Engineer: The surface this minibinder covers is a largely hydrophobic helical face, edged with loops and basic side chains, on a ParB/Sulfiredoxin domain-containing protein from Sulfolobaceae.

The target is: MNISLEWVSTKDLLPHEDIIPSIVEENVLNIKKKQKIVPIIVDTNTNLILDGHHRYYAFIKLGIRKIPVYYVDYRSSNIIVNTWYRLIYPPLLLSLNVNGEYCVTDKGTKILCDNSLYKLYWRQNMLEQILIKNGYKIIKNFKEGLYIPPLEKEYVISIALKGLRFPPKSTRHEYKFYIAKEEIGINEY

The starting binder is: MTLKEFLQLLAKTYDKKSVKAFVKSTISLTKEEKKEFKEILKEAHKEKPPKDEFSFKYFLKEI

The two are predicted to dock like this:
């Protein structure tokens, strides 16, 4: 697996997820203190950001033009796009809309549907936010709870190219190869 | 929880515009449930309405 480190202008990168503001602020503070980050992971063909959205937005917020990037080939079979089950405590036990091509399900029961998978991801995110604000606990896991149909790489690319963004933490990329985790200096280009 | 309880929870959490937008776009309501929702929203927002909003930045855009 060839992985190249490049310093890339933030304006040339293509995000696919929205951010959580408090996590961006944590990244801003850490970057100011350490003057180092772990490089973000980007598709060499499209400049799509695969992992590192909060570091990316922290650089923008700090006015730092160049960010260190590990380029990978997103279309490689050695990169897997996963989804999460979401276990809700206390249980919701309620269907909101059962009409649509794509559905969030719980043990096979349709909970929330839409004809657009992109909109369905946002509807689930909005539902999560409502529940969290009202004392519910939501646990992302690999086996039980609400299940949303997974995203495909070409769909993620197409949505991002339209200037749209998925909710934060919508994709979980698995790399079947080693990517260095060492921090590097932000001025070493 | 029941649908009524969910609508009450939503109405007490977010501003009127956000609540209406979420319900209109996300929940299938019968005619009777729409009437009930209007009363729930009126009661929750009659004195000190919640100030919190949903961000619809990426949801309401055309694909």
């Amino acid at each position: 697996m060839n992985i190249s480190l490049e310093w890339v202008s933030t304006k040339d990168l293509l995000p696919h997820e929205d951010i959580i503001p408090s996590i961006v602020e944590e990244n801003v503070l850490n970057i100011k203190k350490k003057q180092k980050i772990v490089p973000i992971i980007v598709d060499t063909n499209t400049n799509l950001i695969l992992d590192g959205h909060h570091r990316y937005y922290a650089f923008i917020k700090l006015g730092i033009r160049k960010i260190p990037v590990y380029y990978v080939d997103y279309r490689s079979s050695n990169i897997i796009v996963n989804t999460w089950y979401r276990l809700i405590y206390p249980p919701l036990l309620l269907s909101l809309n059962v009409n649509g091509e794509y559905c969030v399900t719980d043990k096979g029961t349709k909970i929330l549907c839409d004809n657009s998978l992109y909109k369905l991801y946002w509807r689930q995110n909005m539902l999560e936010q409502i529940l969290i604000k009202n004392g519910y606990k939501i646990i992302k896991n690999f086996k039980e709870g609400l299940y949303i149909p997974p995203l495909e790489k070409e769909y993620v690319i197409s949505i991002a190219l339209k200037g749209l963004r998925f909710p934060p933490k919508s994709t979980r990329h698995e790399y079947k190869f080693y990517i260095a985790k060492e921090e590097i200096g932000i001025n070493e280009y | 929880m029941t649908l009524k309880e969910f609508l009450q929870l939503l109405a007490k959490t977010y501003d009127k515009k956000s609540v209406k937008a979420f319900v209109k776009s996300t929940i299938s309501l019968t005619k009777e449930e729409k009437k009930e929702f209007k009363e729930i929203l009126k009661e929750a927002h009659k004195e000190k309405p919640p100030k919190d909003e949903f961000s619809f930045k990426y949801f309401l855009k055309e694909i």

Analyst: All structures and binding verdicts here come from computation, not experiment. The target's M126, L127 and I130 form the middle of that face. Its L92 to N97 loop lies to one side, and Y118, W122 and L164 to the other.

Engineer: What does the first step, Y14R+F22Y+F54M, do to the binder?

Analyst: All three original rings touch the target's I130; Y14 also meets K133, and both phenylalanines meet M126. The variant is predicted to bind more weakly. R14 and M54 now reach Q129, and Y22 hydrogen-bonds to the R123 backbone. None still covers I130, which may explain the loss.

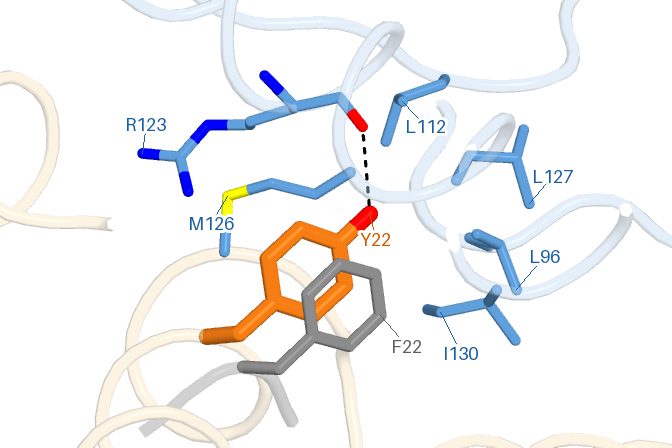
F22Y is shown with the old side chain gray, the new one orange, and target residues including R123, M126 and I130 blue. In every panel, a dashed line is a polar contact in that particular model; some don't hold up in repeat predictions, and the text doesn't count them.

Engineer: What about F59A?

Analyst: F59 lies against the target's K119, W122, R123 and M126. The swap is computed to be favorable and enters the working design. A59 touches only W122, while binder T26 gains target L112 and binder F54 gains Q129. Removing the ring may let its neighbors settle better.

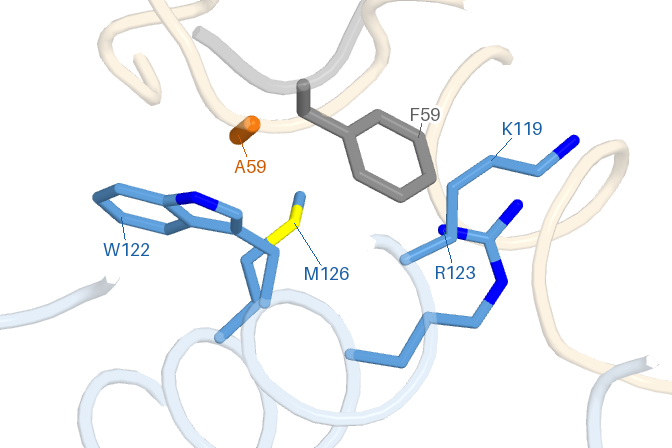
F59A is shown beside target K119, W122, R123 and M126.

Engineer: And M1F+Y58F+I63L on top of that?

Analyst: M1 touches target L92 and Y136, Y58 sits among D18, W122, L164 and R165, and I63 meets Y118, I159 and L164. The set is strongly disfavored by the calculation. No reliable placement emerges, so contacts cannot explain why.

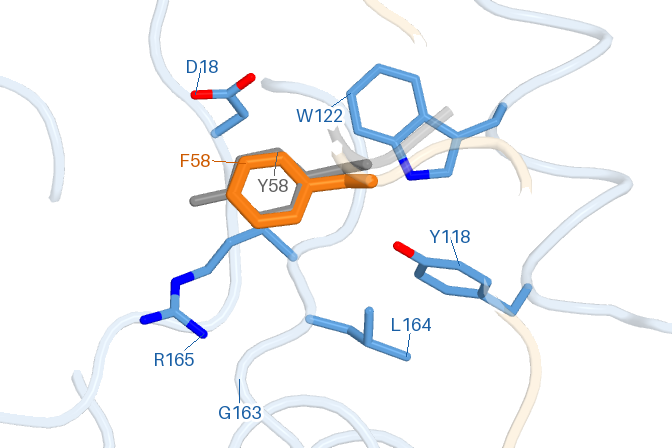
Y58F is shown among target D18, Y118, W122, L164 and R165.

Engineer: How does L9Q fare?

Analyst: L9, in the binder's first helix, rests on target N134. The variant is predicted to bind much more weakly. Q9 still touches N134, but binder M1 loses its backbone bond to L92, and binder F6 loses L96. Leucine may help position this end of the binder.

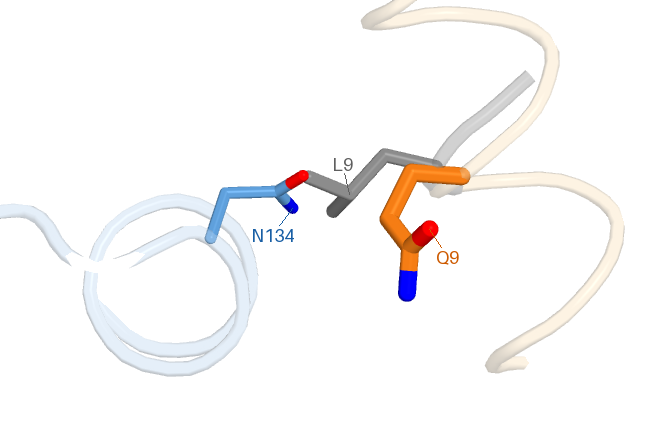
L9Q is shown near target N134, with the old binder overlaid on the new pose.

Engineer: What happens with L9K+Y14E?

Analyst: L9 contacts target N134, and Y14 contacts I130 and K133. The pair is computed to be very unfavorable. K9 reaches N134 and Y136, and E14 forms a salt bridge with K133, but the binder shifts and its F54 leaves M126. The charge pair apparently cannot replace the hydrophobic contact.

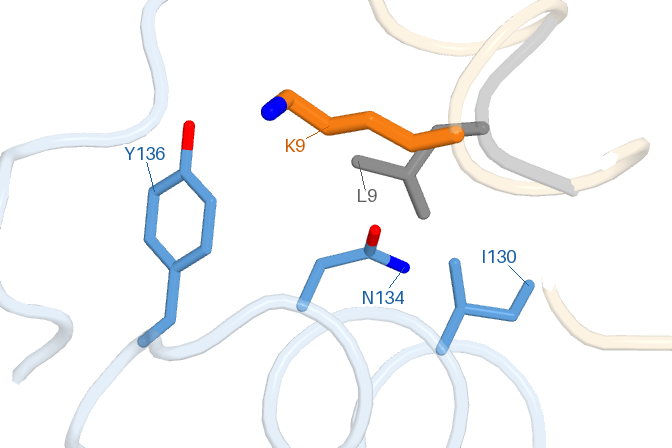
L9K is shown with target I130, N134 and Y136.

Engineer: And T2Y?

Analyst: T2 only grazes target L94. Predicted binding is essentially unchanged, and the swap is not kept. Tyrosine also just brushes L94, so this position probably contributes little.

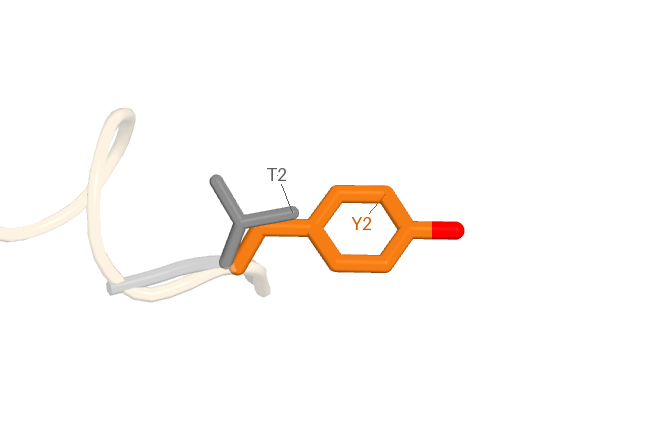
T2Y is shown with no target residue near enough to draw.

Engineer: What does L10F do?

Analyst: L10, in the first helix, sits against target I130. The swap is strongly disfavored by the calculation. F10 keeps that contact, but binder F22 loses it, and the backbone bond from binder M1 moves from L92 to L93. The larger ring plausibly crowds a close fit.

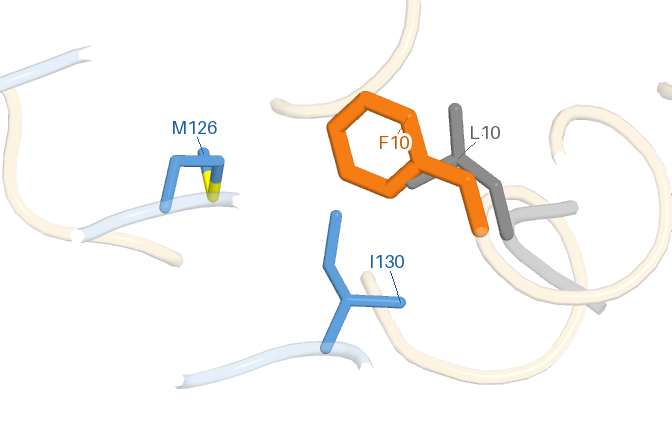
L10F is shown beside target M126 and I130.

Engineer: How about M1F+Y58K+I63L?

Analyst: M1 lies on target L92 and Y136, Y58 by D18 and W122, and I63 on Y118, I159 and L164. Computed binding stays about level, so the working design stands. F1 adds L94, K58 forms a salt bridge with D18, and L63 moves to R123 and M126. Only position 58 differs from the third step, so lysine suits this background better than phenylalanine, perhaps because D18 prefers a polar partner.

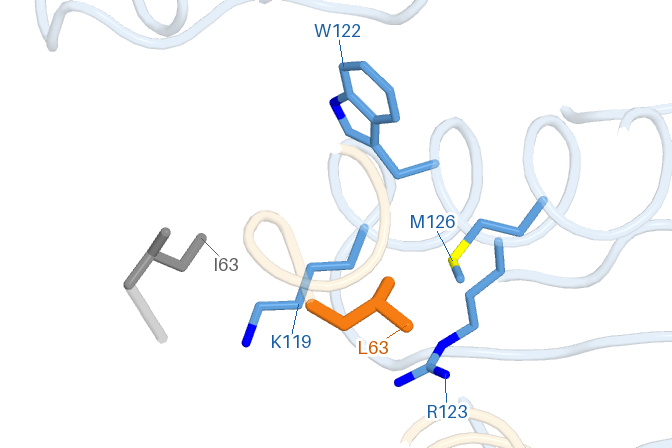
I63L is shown with target K119, W122, R123 and M126, the old binder overlaid on the new pose.

Engineer: And L3I+A59Q+K61Y?

Analyst: L3 skims target L94, A59 touches W122, and K61 touches L164. The calculation finds little difference, and none is carried forward. I3 settles on L94, Q59 adds M126 and Y61 keeps L164, while binder S25 loses its backbone bond to R123. The gains and loss may cancel.

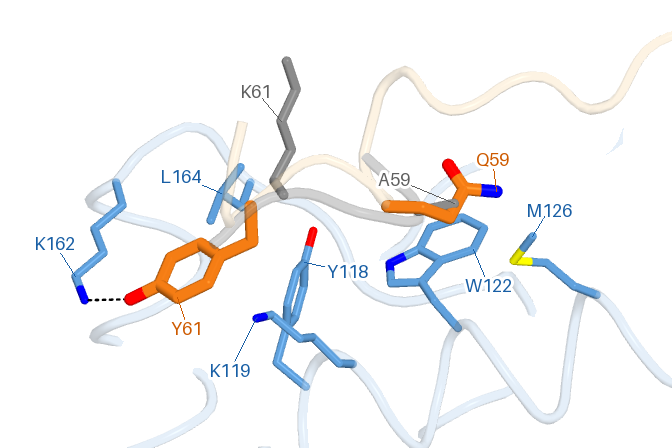
A59Q+K61Y is shown with target residues including W122, M126 and L164.

Engineer: What comes of F6M+L10M+F22D?

Analyst: All three helical residues meet target I130. F6 also reaches L94, L96 and L127, and F22 reaches M126. The variant is predicted to bind far more weakly. There is no trustworthy model of its contacts. Losing two rings and putting a charge in a hydrophobic patch are plausible causes, but cannot be separated.

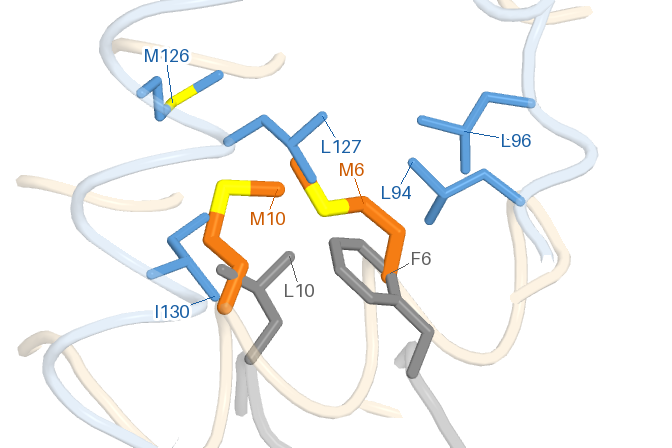
F6M+L10M is shown against target L94, L96, M126, L127 and I130.

Engineer: What about I27K+Y58F?

Analyst: I27 leans on target L96, and Y58 on D18, W122, L164 and R165. The pair is computed to be highly unfavorable. F58 retains the tyrosine's contacts, whereas K27 finds no stable partner and binder F6 loses L94. That suggests the loss of isoleucine matters, though Y58F also appears in the disfavored third step.

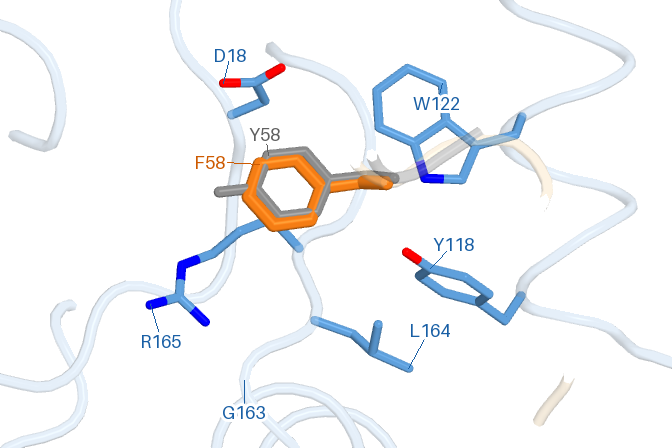
Y58F is shown with target residues including D18, W122, L164 and R165.

Engineer: And I27L+F54P+I63P?

Analyst: These are loop residues: I27 touches target L96, F54 spans M126, Q129 and I130, and I63 meets Y118, I159 and L164. The set is heavily disfavored by the calculation. L27 keeps L96 and P63 meets Y118 and K119, but P54 holds only Q129, and binder F22 leaves I130. Uncovering the hydrophobic middle is a likely cost.

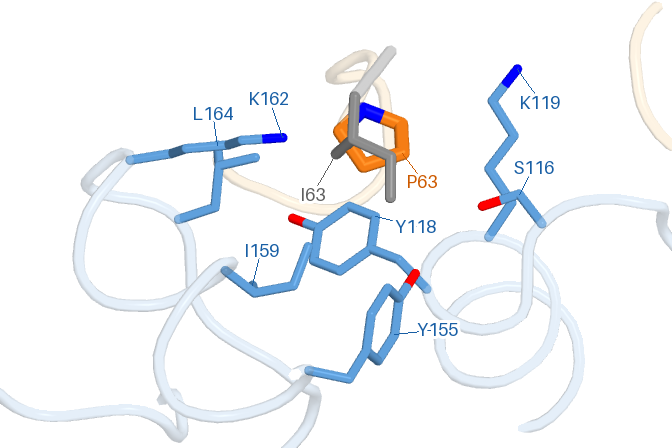
I63P is shown near target Y118, K119, I159 and L164.

Engineer: How does F6L+L9Q+S25D compare?

Analyst: F6 nests among target L94, L96, L127 and I130, L9 touches N134, and S25 hydrogen-bonds to R123. The variant is predicted to bind much more weakly. D25 gains a salt bridge with R123, but L6 misses L96 and L127, and Q9 moves to I130. L9Q is costly alone, so the other swaps' share is uncertain.

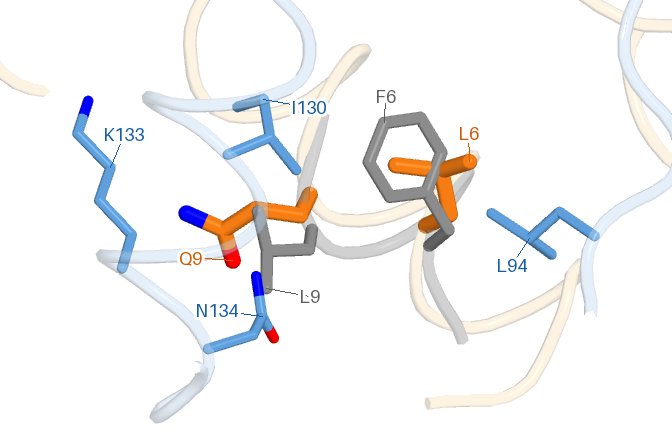
F6L+L9Q is shown with target L94, I130, K133 and N134, the old binder overlaid on the new pose.

Engineer: What does M1T+E62W give?

Analyst: M1 contacts target L92 and Y136, and E62 forms a salt bridge with K119. The pair is computed to be unfavorable. T1 keeps the L92 backbone bond and hydrogen-bonds to Y136. W62 covers Y118, K119 and L164, while binder K61 loses L164 and binder I63 loses Y118. Tryptophan may displace its neighbors as well as removing a charge pair.

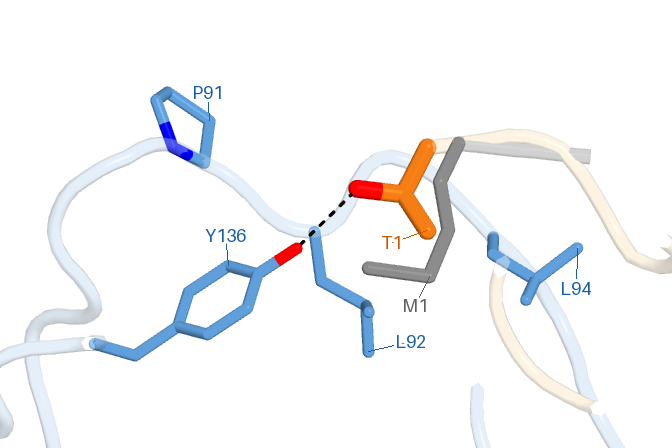
M1T is shown beside target P91, L92, L94 and Y136.

Engineer: And L60E+I63V?

Analyst: L60 hardly reaches target R123, and I63 rests on Y118, I159 and L164. The variant is predicted to bind more tightly, and both swaps join the working design. E60 forms a salt bridge with R123, while V63 keeps Y118 and I159. Gaining a charge pair at an underused position is the likely benefit, though neither swap is tested alone.

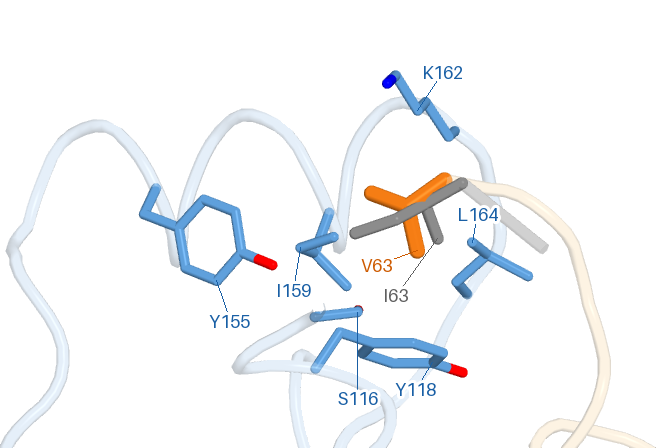
I63V is shown near target Y118, I159 and L164.

Engineer: What about S25N+D52R+V63P?

Analyst: S25 hydrogen-bonds to target R123, D52 forms a salt bridge with K133, and V63 touches Y118 and I159. The set is favored by the calculation and is kept. N25 lies against R123 and retains the backbone bond, R52 touches K133 despite their like charges, and P63 keeps only Y118. These contacts do not explain the gain.

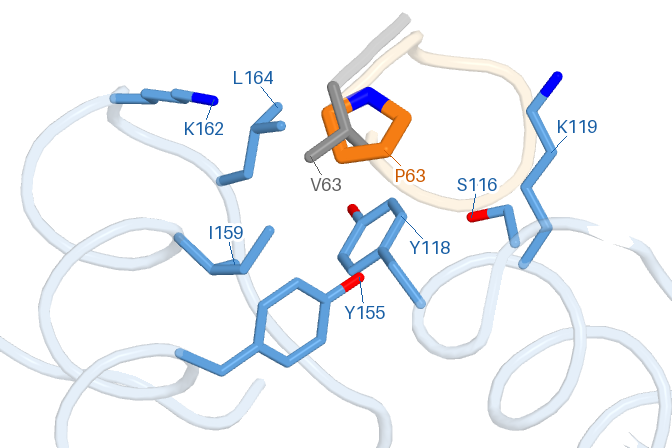
V63P is shown with target residues including Y118, K119 and I159.

Engineer: Which design is best overall?

Analyst: The one carrying S25N+D52R+F59A+L60E+I63P, which is predicted to bind far more tightly than the start, with a confidently modelled interface.

Its sequence is: MTLKEFLQLLAKTYDKKSVKAFVKNTISLTKEEKKEFKEILKEAHKEKPPKREFSFKYAEKEP

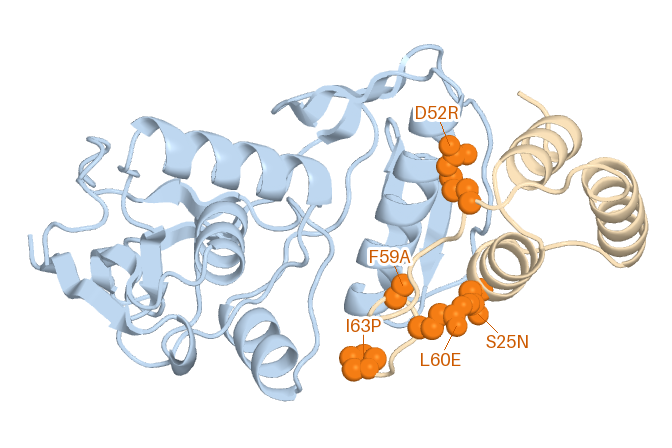
The final complex is shown with the target pale blue, the binder pale orange, and side chains that differ from the start as orange spheres.

Engineer: So what does this target want from a binder?

Analyst: The predictions favor a fitted hydrophobic cover over the target's L94, L96, M126 and I130: phenylalanines at binder positions 6, 22 and 54, with aliphatic L10 and I27. They also favor leucine over glutamine at 9. The best design keeps Y14 on target I130, Y58 beside D18 and W122, and backbone bonds from binder positions 1 and 28 to L92 and L96.

At the rim, the predictions favor alanine over phenylalanine at binder position 59 and, less certainly, glutamates at 60 and 62 facing target R123 and K119. They argue against extra bulk at position 10 and against combinations that trade central hydrophobic contacts for polar ones, even when a new salt bridge forms.